# Mutating a minibinder against a Leptolyngbyaceae nuclease

Target, the nuclease: MTQDSSDLITQLKAACDNLLWITESEHPFEAFCWQDQTASDLTDEQLLELTHHSIDTIVKTVDLDSFFEFVTQSQDWYSDEEIETMKKYQQLVATLKQHLTHLKVYRLGEIQLDIYIIGQTPNSHLAGITTKAVET

Starting binder, 88 residues: MDKDERELEELLEEARRLLEEVRGRGLRELVEALENLIEAVQYILNEKRRNRENMSERERDMFRYYIRVLKRRLRKLIREIREELRRQ

The predicted pose of the binder on its target:
């Protein structure tokens, strides 16, 4: 791992600290950097191989801002706890956009989902954060 | 009524019973927090009912998220209050 990749992972980990992605399950985010992969033309097949999923796993994409829409919006009923979490998510999105370009959200599976938020580093490597969800 | 909504309603009823149980027992800050959370929960449930017939898929996902957040908070606060009562 190069120094630049280590710095990126550290910053992504800090931005994810104490955040849980809440669906029917609750999961933290984990940071990754795939130094052996370049950003050009990541296919669904390559993504499934990199993440150790079977070739028949369903892959869907979601726009980054749409994915984070509800966690980054203020509501009148929010207390300090919800406002603090919202601000952490706003900072997470800002950190992702600061360090990565061409960000996409990949949803792998159907009911039990692995979620990969993947962008391109300045060195053209693939990096981002991942979490899990359960949606029925 | 879905599972998340049913569970939130059950927690709300438990929270209201707990509020009556702890009345006057010196847990003023926790009691105030519970009262505020009950109000937020009731607000969200009422808003979902009001929009039931015209709810878009986006709005349905929004309420699902809010209900899950409120369930998590209510469980944590109830647990904290009960632990404090046990210590008395």
């Amino acid at each position: 791992m190069t120094q630049d990749s280590s710095d990126l992972i550290t910053q992504l980990k800090a931005a994810c600290d104490n955040l849980l992605w809440i669906t029917e399950s609750e999961h933290p985010f984990e940071a990754f950097c795939w130094q052996d992969q370049t950003a050009s033309d990541l296919t669904d097949e390559q993504l499934l191989e990199l993440t150790h999923h079977s070739i028949d796993t369903i892959v869907k994409t979601v726009d980054l801002d749409s994915f984070f829409e509800f966690v980054t919006q203020s509501q009148d009923w929010y207390s300090d706890e919800e406002i603090e979490t919202m601000k952490k998510y706003q900072q997470l999105v800002a950190t992702l956009k600061q360090h990565l370009t061409h960000l996409k959200v990949y949803r792998l599976g159907e009911i039990q989902l692995d979620i990969y938020i993947i962008g391109q580093t300045p060195n053209s490597h693939l990096a981002g954060i991942t979490t899990k969800a359960v949606e029925t | 009524m879905d599972k998340d909504e049913r569970e939130l309603e059950e927690l709300l009823e438990e929270a209201r019973r707990l509020l009556e149980e702890v009345r006057g027992r010196g847990l003023r800050e926790l009691v105030e927090a519970l009262e505020n959370l009950i109000e937020a929960v009731q607000y969200i449930l009422n808003e979902k009912r009001r929009n039931r017939e015209n709810m878009s898929e986006r709005e349905r996902d929004m309420f699902r998220y809010y209900i899950r957040v409120l369930k998590r908070r209510l469980r944590k606060l109830i647990r904290e209050i009960r632990e404090e009562l046990r210590r008395q």

The site combined a hydrophobic patch (target F70, V71 and W77) with acidic surroundings (target E24, E26, E69, E81, E82 and E135). The binder met it mainly through helix 3, with helix 2 also reaching target W77. All structures and effects here were predicted, and none rests on a binding measurement.

Each step mutated the binder and was compared with the baseline, the best design up to that point.

## Step 1: D61L and K76L

D61L with K76L decreased predicted affinity, and the starting design remained the baseline. In helix 3, L61 lay against target F70 as the aspartate had, while L76 lost the lysine's marginal contact with target E81. Removing a positive charge near that glutamate may have contributed.

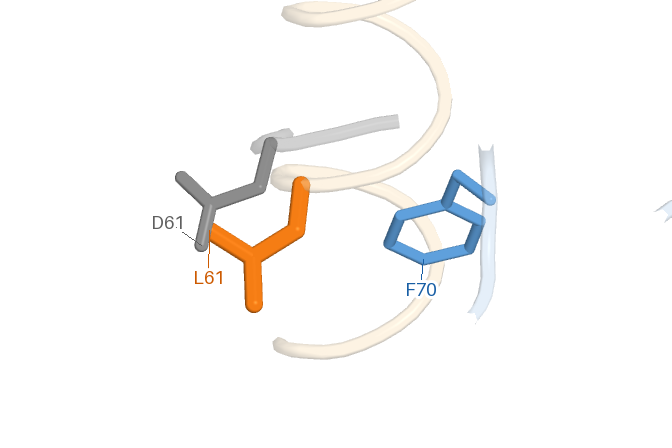
D61L beside target F70, with the old side chain gray, the new one orange and target residues blue. Throughout, dashed lines are the polar contacts of just the one model drawn; some don't hold up in repeat predictions, and the text doesn't count them.

## Step 2: Y65K and K76L

Predicted affinity decreased sharply with Y65K and K76L, so both were dropped. Binder Y65 had covered target F70 and V71, whereas lysine reached only F70. Binder R58, D61 and M62 lost F70, although Y66 gained it, and L76 again had no lasting contact. A flexible, charged side chain probably replaced the ring poorly on this hydrophobic patch.

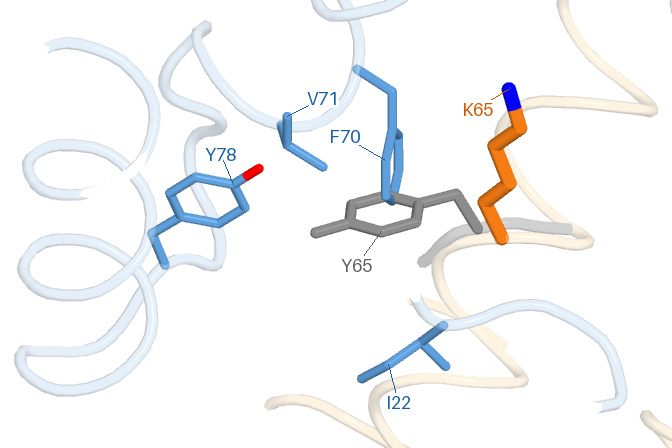
Y65K with target I22, F70, V71 and Y78.

## Step 3: I44E and R72N

I44E and R72N left predicted affinity about the same and were not kept. In helix 2, E44 stayed against target W77 and added a hydrogen bond to it. In helix 3, N72 gave up a salt bridge to target E26, and binder R73 lost target S79 and E81. Gains and losses may have cancelled.

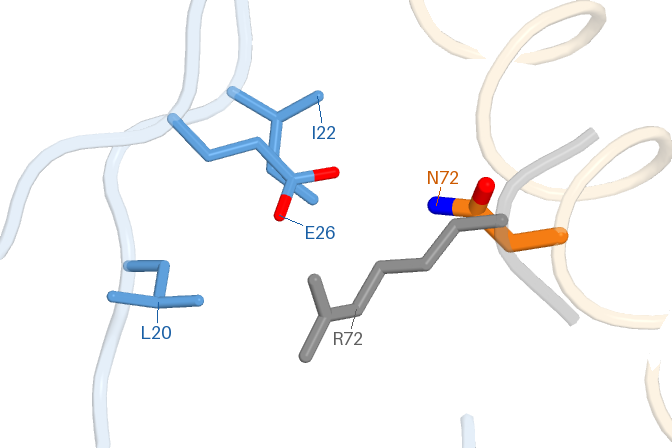
R72N with target L20, I22 and E26.

## Step 4: R64L and Y66F

R64L plus Y66F increased predicted affinity and became the baseline. Binder R64 had only grazed target E135, and leucine made no steady contact. F66 still rested on target Q75 and W77, without the tyrosine's hydrogen bond to Q75. That bond appeared dispensable, but the contacts did not explain the gain.

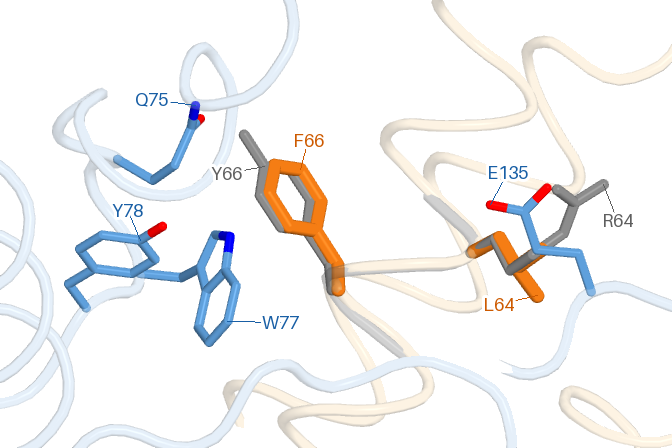
Y66F and R64L with target Q75, W77, Y78 and E135.

## Step 5: Y65M and R73T

A large decrease in predicted affinity followed Y65M and R73T, and neither was retained. Like lysine before it, M65 held target F70 but lost V71, and binder D61 also left F70. The short T73 offered one hydrogen bond to target E82, where arginine had bridged to E81 and E82 and bonded to S79. Either loss could have mattered.

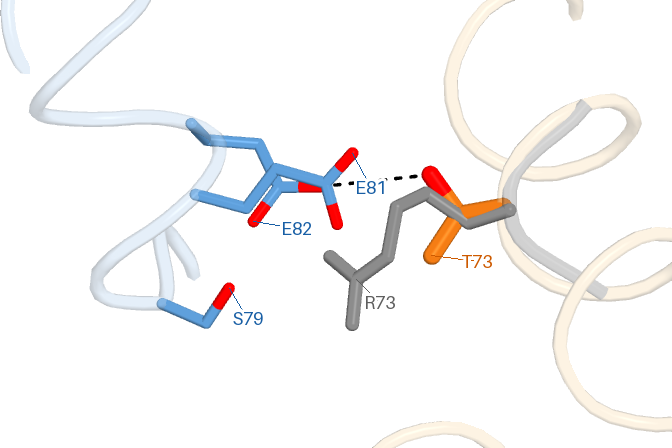
R73T with target S79, E81 and E82.

## Step 6: Y43R and R68Y

With Y43R and R68Y, predicted affinity increased, and both were carried forward. Position 43 in helix 2 traded packing on target W77 for a salt bridge to D76. Position 68 left target T23 and its salt bridge with E24 to settle on the hydrophobic I22.

The binder also shifted. Its E57 gained salt bridges to target K60 and R107, and its D61 gained one to R107. Meanwhile, binder R58 lost target F70, R72 lost its bridge to target E26, and R73 its bond to target S79. The benefit may have come from this whole rearrangement.

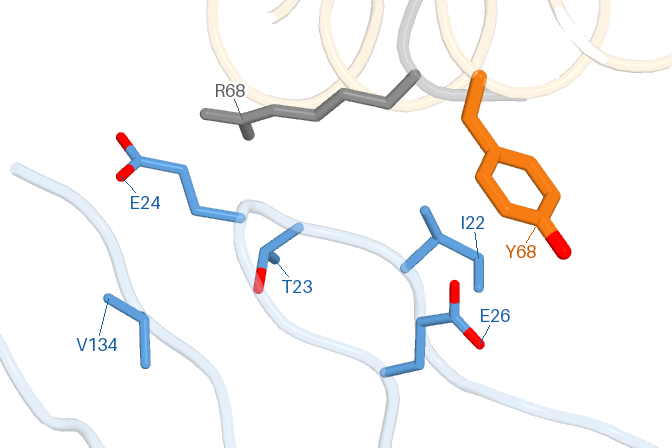
R68Y with target I22, T23, E24, E26 and V134.

## Step 7: L64I and F66M

L64I and F66M decreased predicted affinity and were discarded. Binder L64 by then lay against target T23 and E24, but isoleucine reached only T23. M66 kept target Q75 and W77. Binder E57 and D61 lost their bridges to target R107, and D61 lost F70, suggesting that the new shapes seated helix 3 less well.

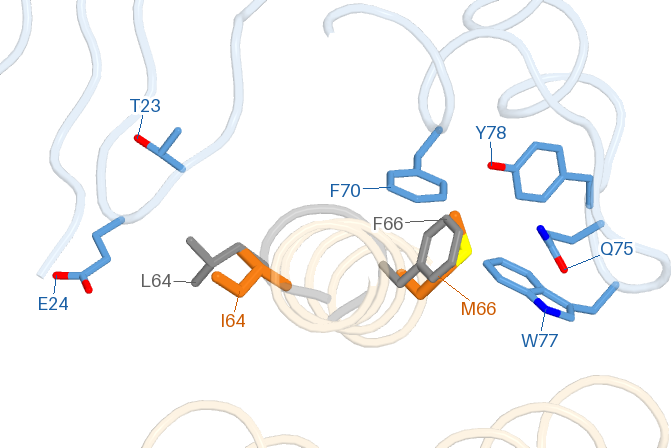
F66M and L64I with target T23, E24, F70, Q75, W77 and Y78.

## Step 8: Y65F and K76H

Predicted affinity decreased under Y65F and K76H, so the baseline stood. F65 preserved the tyrosine's contacts with target I22, F70 and V71. The shorter, largely neutral H76 lost the salt bridge that lysine now made to target E81. That was the more visible cost, though the missing hydroxyl at 65 could also have counted.

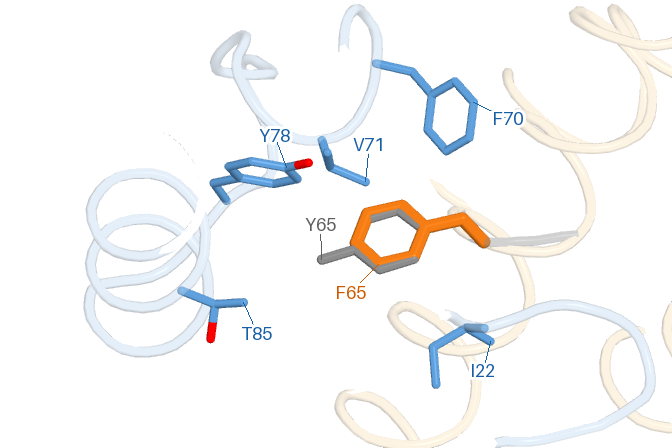
Y65F with target I22, F70, V71, Y78 and T85.

## Step 9: V69L and R73Q

V69L and R73Q brought an increase in predicted affinity and formed the new baseline. The longer L69 in helix 3 added target Y78 to its contacts with W77 and E82. Q73 kept the hydrogen bond to the backbone of target W77, lost S79, and replaced the salt bridge to E82 with a hydrogen bond. Binder R72 gained packing on target E81. Fuller hydrophobic packing with polar bonding preserved was a plausible explanation.

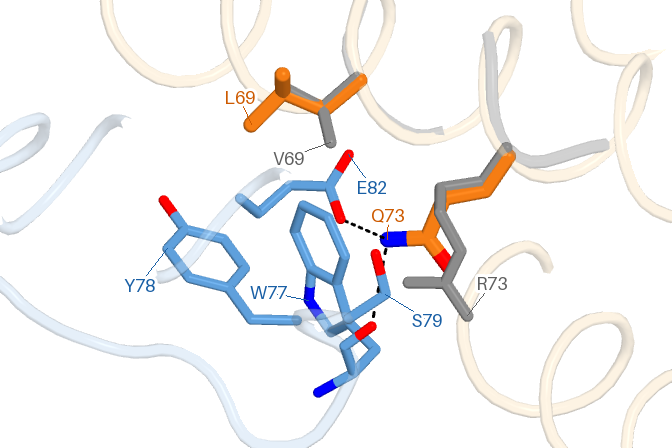
R73Q and V69L with target W77, Y78, S79 and E82.

## Step 10: D4N and K76R

D4N with K76R made no appreciable difference to predicted affinity, and neither was adopted. N4 in helix 1 gained a hydrogen bond to target E24, to no evident benefit. R76 bridged to target E81 just as lysine had.

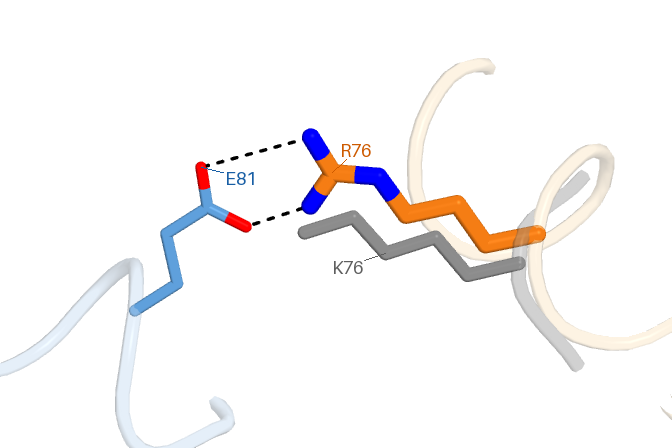
K76R beside target E81.

## Step 11: Y68F and L70A

Y68F and L70A decreased predicted affinity markedly and were set aside. F68 stayed on target I22, but the small A70 hardly reached target W77, which the leucine had packed against. Although binder L37 picked up W77, binder L64, F66 and Q73 lost target T23, Q75 and the W77 backbone, respectively. Poorer cover of the tryptophan seemed the likelier cause, but was not tested alone.

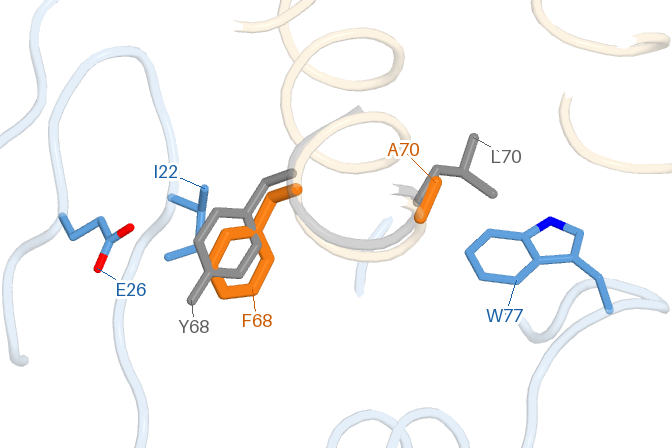
Y68F and L70A with target I22, E26 and W77.

## Step 12: L27M and K76R

Predicted affinity held steady with L27M and K76R, and the baseline was unchanged. Binder position 27, in a loop, made no lasting target contact with either side chain. R76 again kept the bridge to target E81, suggesting that either basic residue served.

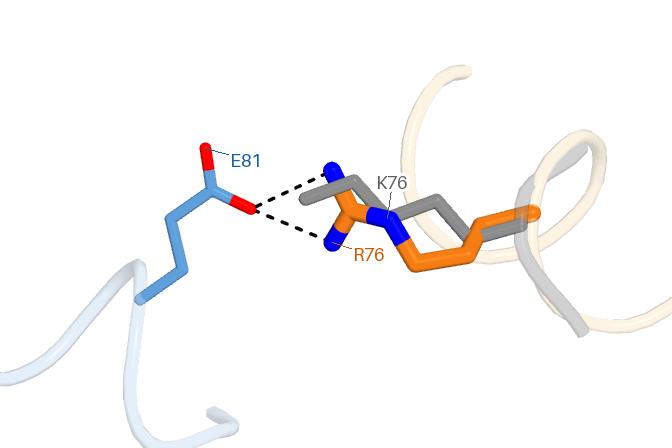
K76R with target E81.

## Step 13: E57M and R58K

After E57M and R58K, predicted affinity was essentially unchanged, and the pair was not taken up. M57 in helix 3 lost the salt bridges to target K60 and R107, only brushing R107 and E135. K58 kept the bridge to target E69 and added a hydrogen bond to target S66. The lost bridges were perhaps offset, or worth little.

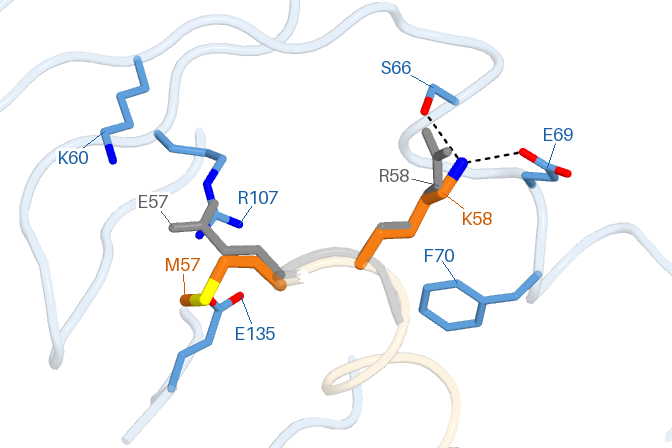
R58K and E57M with target K60, S66, E69, F70, R107 and E135.

## Step 14: R72A and Q73R

Combining R72A with Q73R decreased predicted affinity, so both were rejected. A72 lost the arginine's salt bridges to target E81 and E82. R73 bridged to E82 and bonded to target S79, but gave up the W77 backbone. Binder E57 and D61 also lost bridges to target K60 and R107, respectively. A charge at 73 apparently could not make up for these losses.

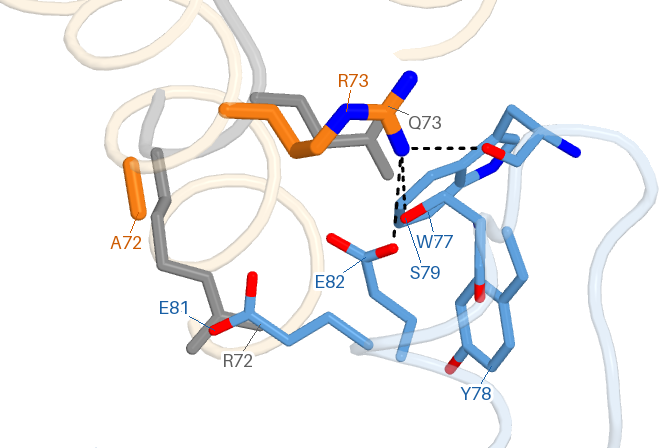
Q73R and R72A with target W77, Y78, S79, E81 and E82.

## Step 15: E57A and Y65W

E57A and Y65W kept predicted affinity roughly level and were not carried forward. The larger W65 retained target I22, F70 and V71, reached T85 and Y89, and hydrogen-bonded to the F70 backbone. Binder R72 gained a bond to target T85. However, A57 lost both salt bridges, and binder D61 lost target F70 and R107, possibly offsetting the broader packing.

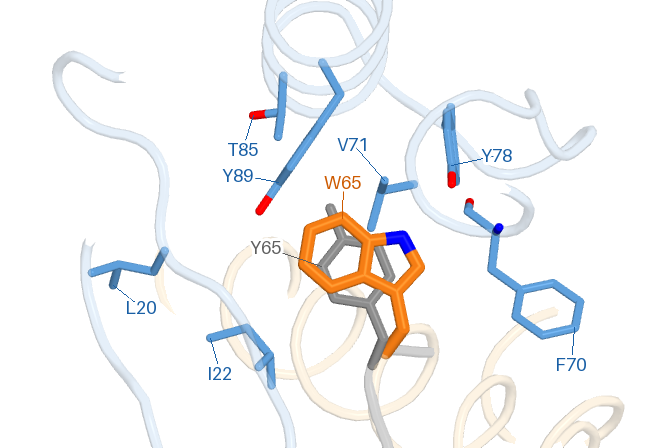
Y65W with target L20, I22, F70, V71, Y78, T85 and Y89.

## Step 16: R43Y and L70Y

R43Y and L70Y produced a steep decrease in predicted affinity and were not kept. Y43 lost the salt bridge to target D76 without regaining W77. Y70 still touched that tryptophan, but binder A40 no longer did, and binder E57 and D61 lost bridges to target K60 and R107, respectively. The bulkier ring may have crowded the tryptophan, compounding the loss at 43.

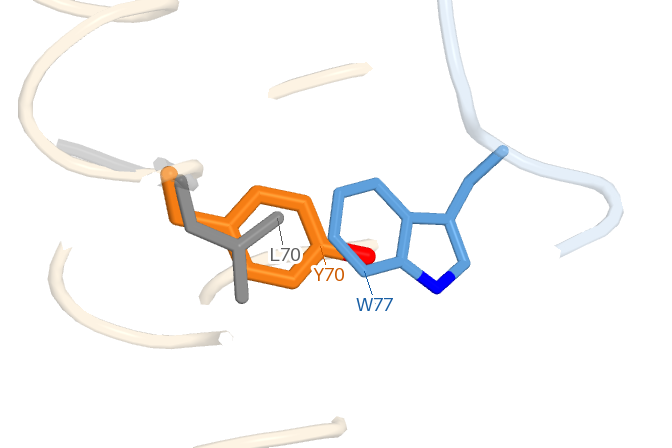
L70Y beside target W77.

## The final design

The best design came from step 9 and carried Y43R, R64L, Y66F, R68Y, V69L and R73Q. Its predicted affinity was far higher than the starting binder's, and its interface was modelled with confidence.

Final binder: MDKDERELEELLEEARRLLEEVRGRGLRELVEALENLIEAVQRILNEKRRNRENMSERERDMFLYFIYLLKRQLRKLIREIREELRRQ

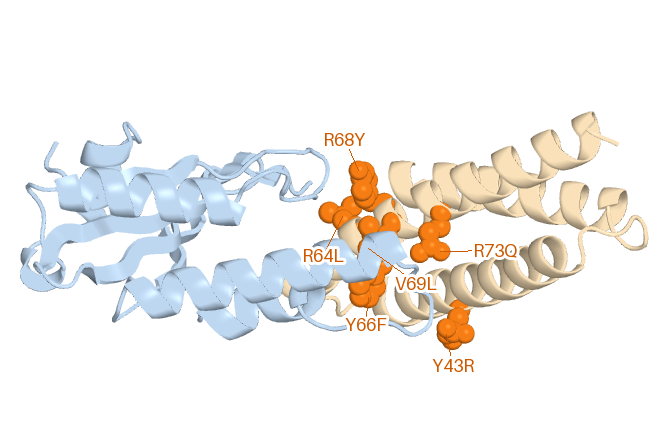
The final complex, target pale blue and binder pale orange, with side chains that differ from the start as orange spheres.

## What this target wants

Mutations came in pairs, so preferences at single positions remain inferences. The predictions favored a hydrophobic face on binder helix 3: Y65, or possibly tryptophan, over target I22, F70 and V71; Y68 on target I22; and L64 against target T23 and E24. Binder F66, L69 and L70 gathered around target W77, with Q73 bonding to its backbone.

Around that core, they favored positive charges facing the target's acids: binder R43 at D76, arginine or lysine at 58 facing E69, R72 at E81 and E82, and lysine or arginine at 76 facing E81. The salt bridges of binder E57 appeared more expendable.

Predicted affinity decreased in every pair that put a flexible, nonaromatic residue at 65, replaced the leucine at 70 with a much smaller or bulkier residue, or removed the charge at 76, making these the main changes to avoid.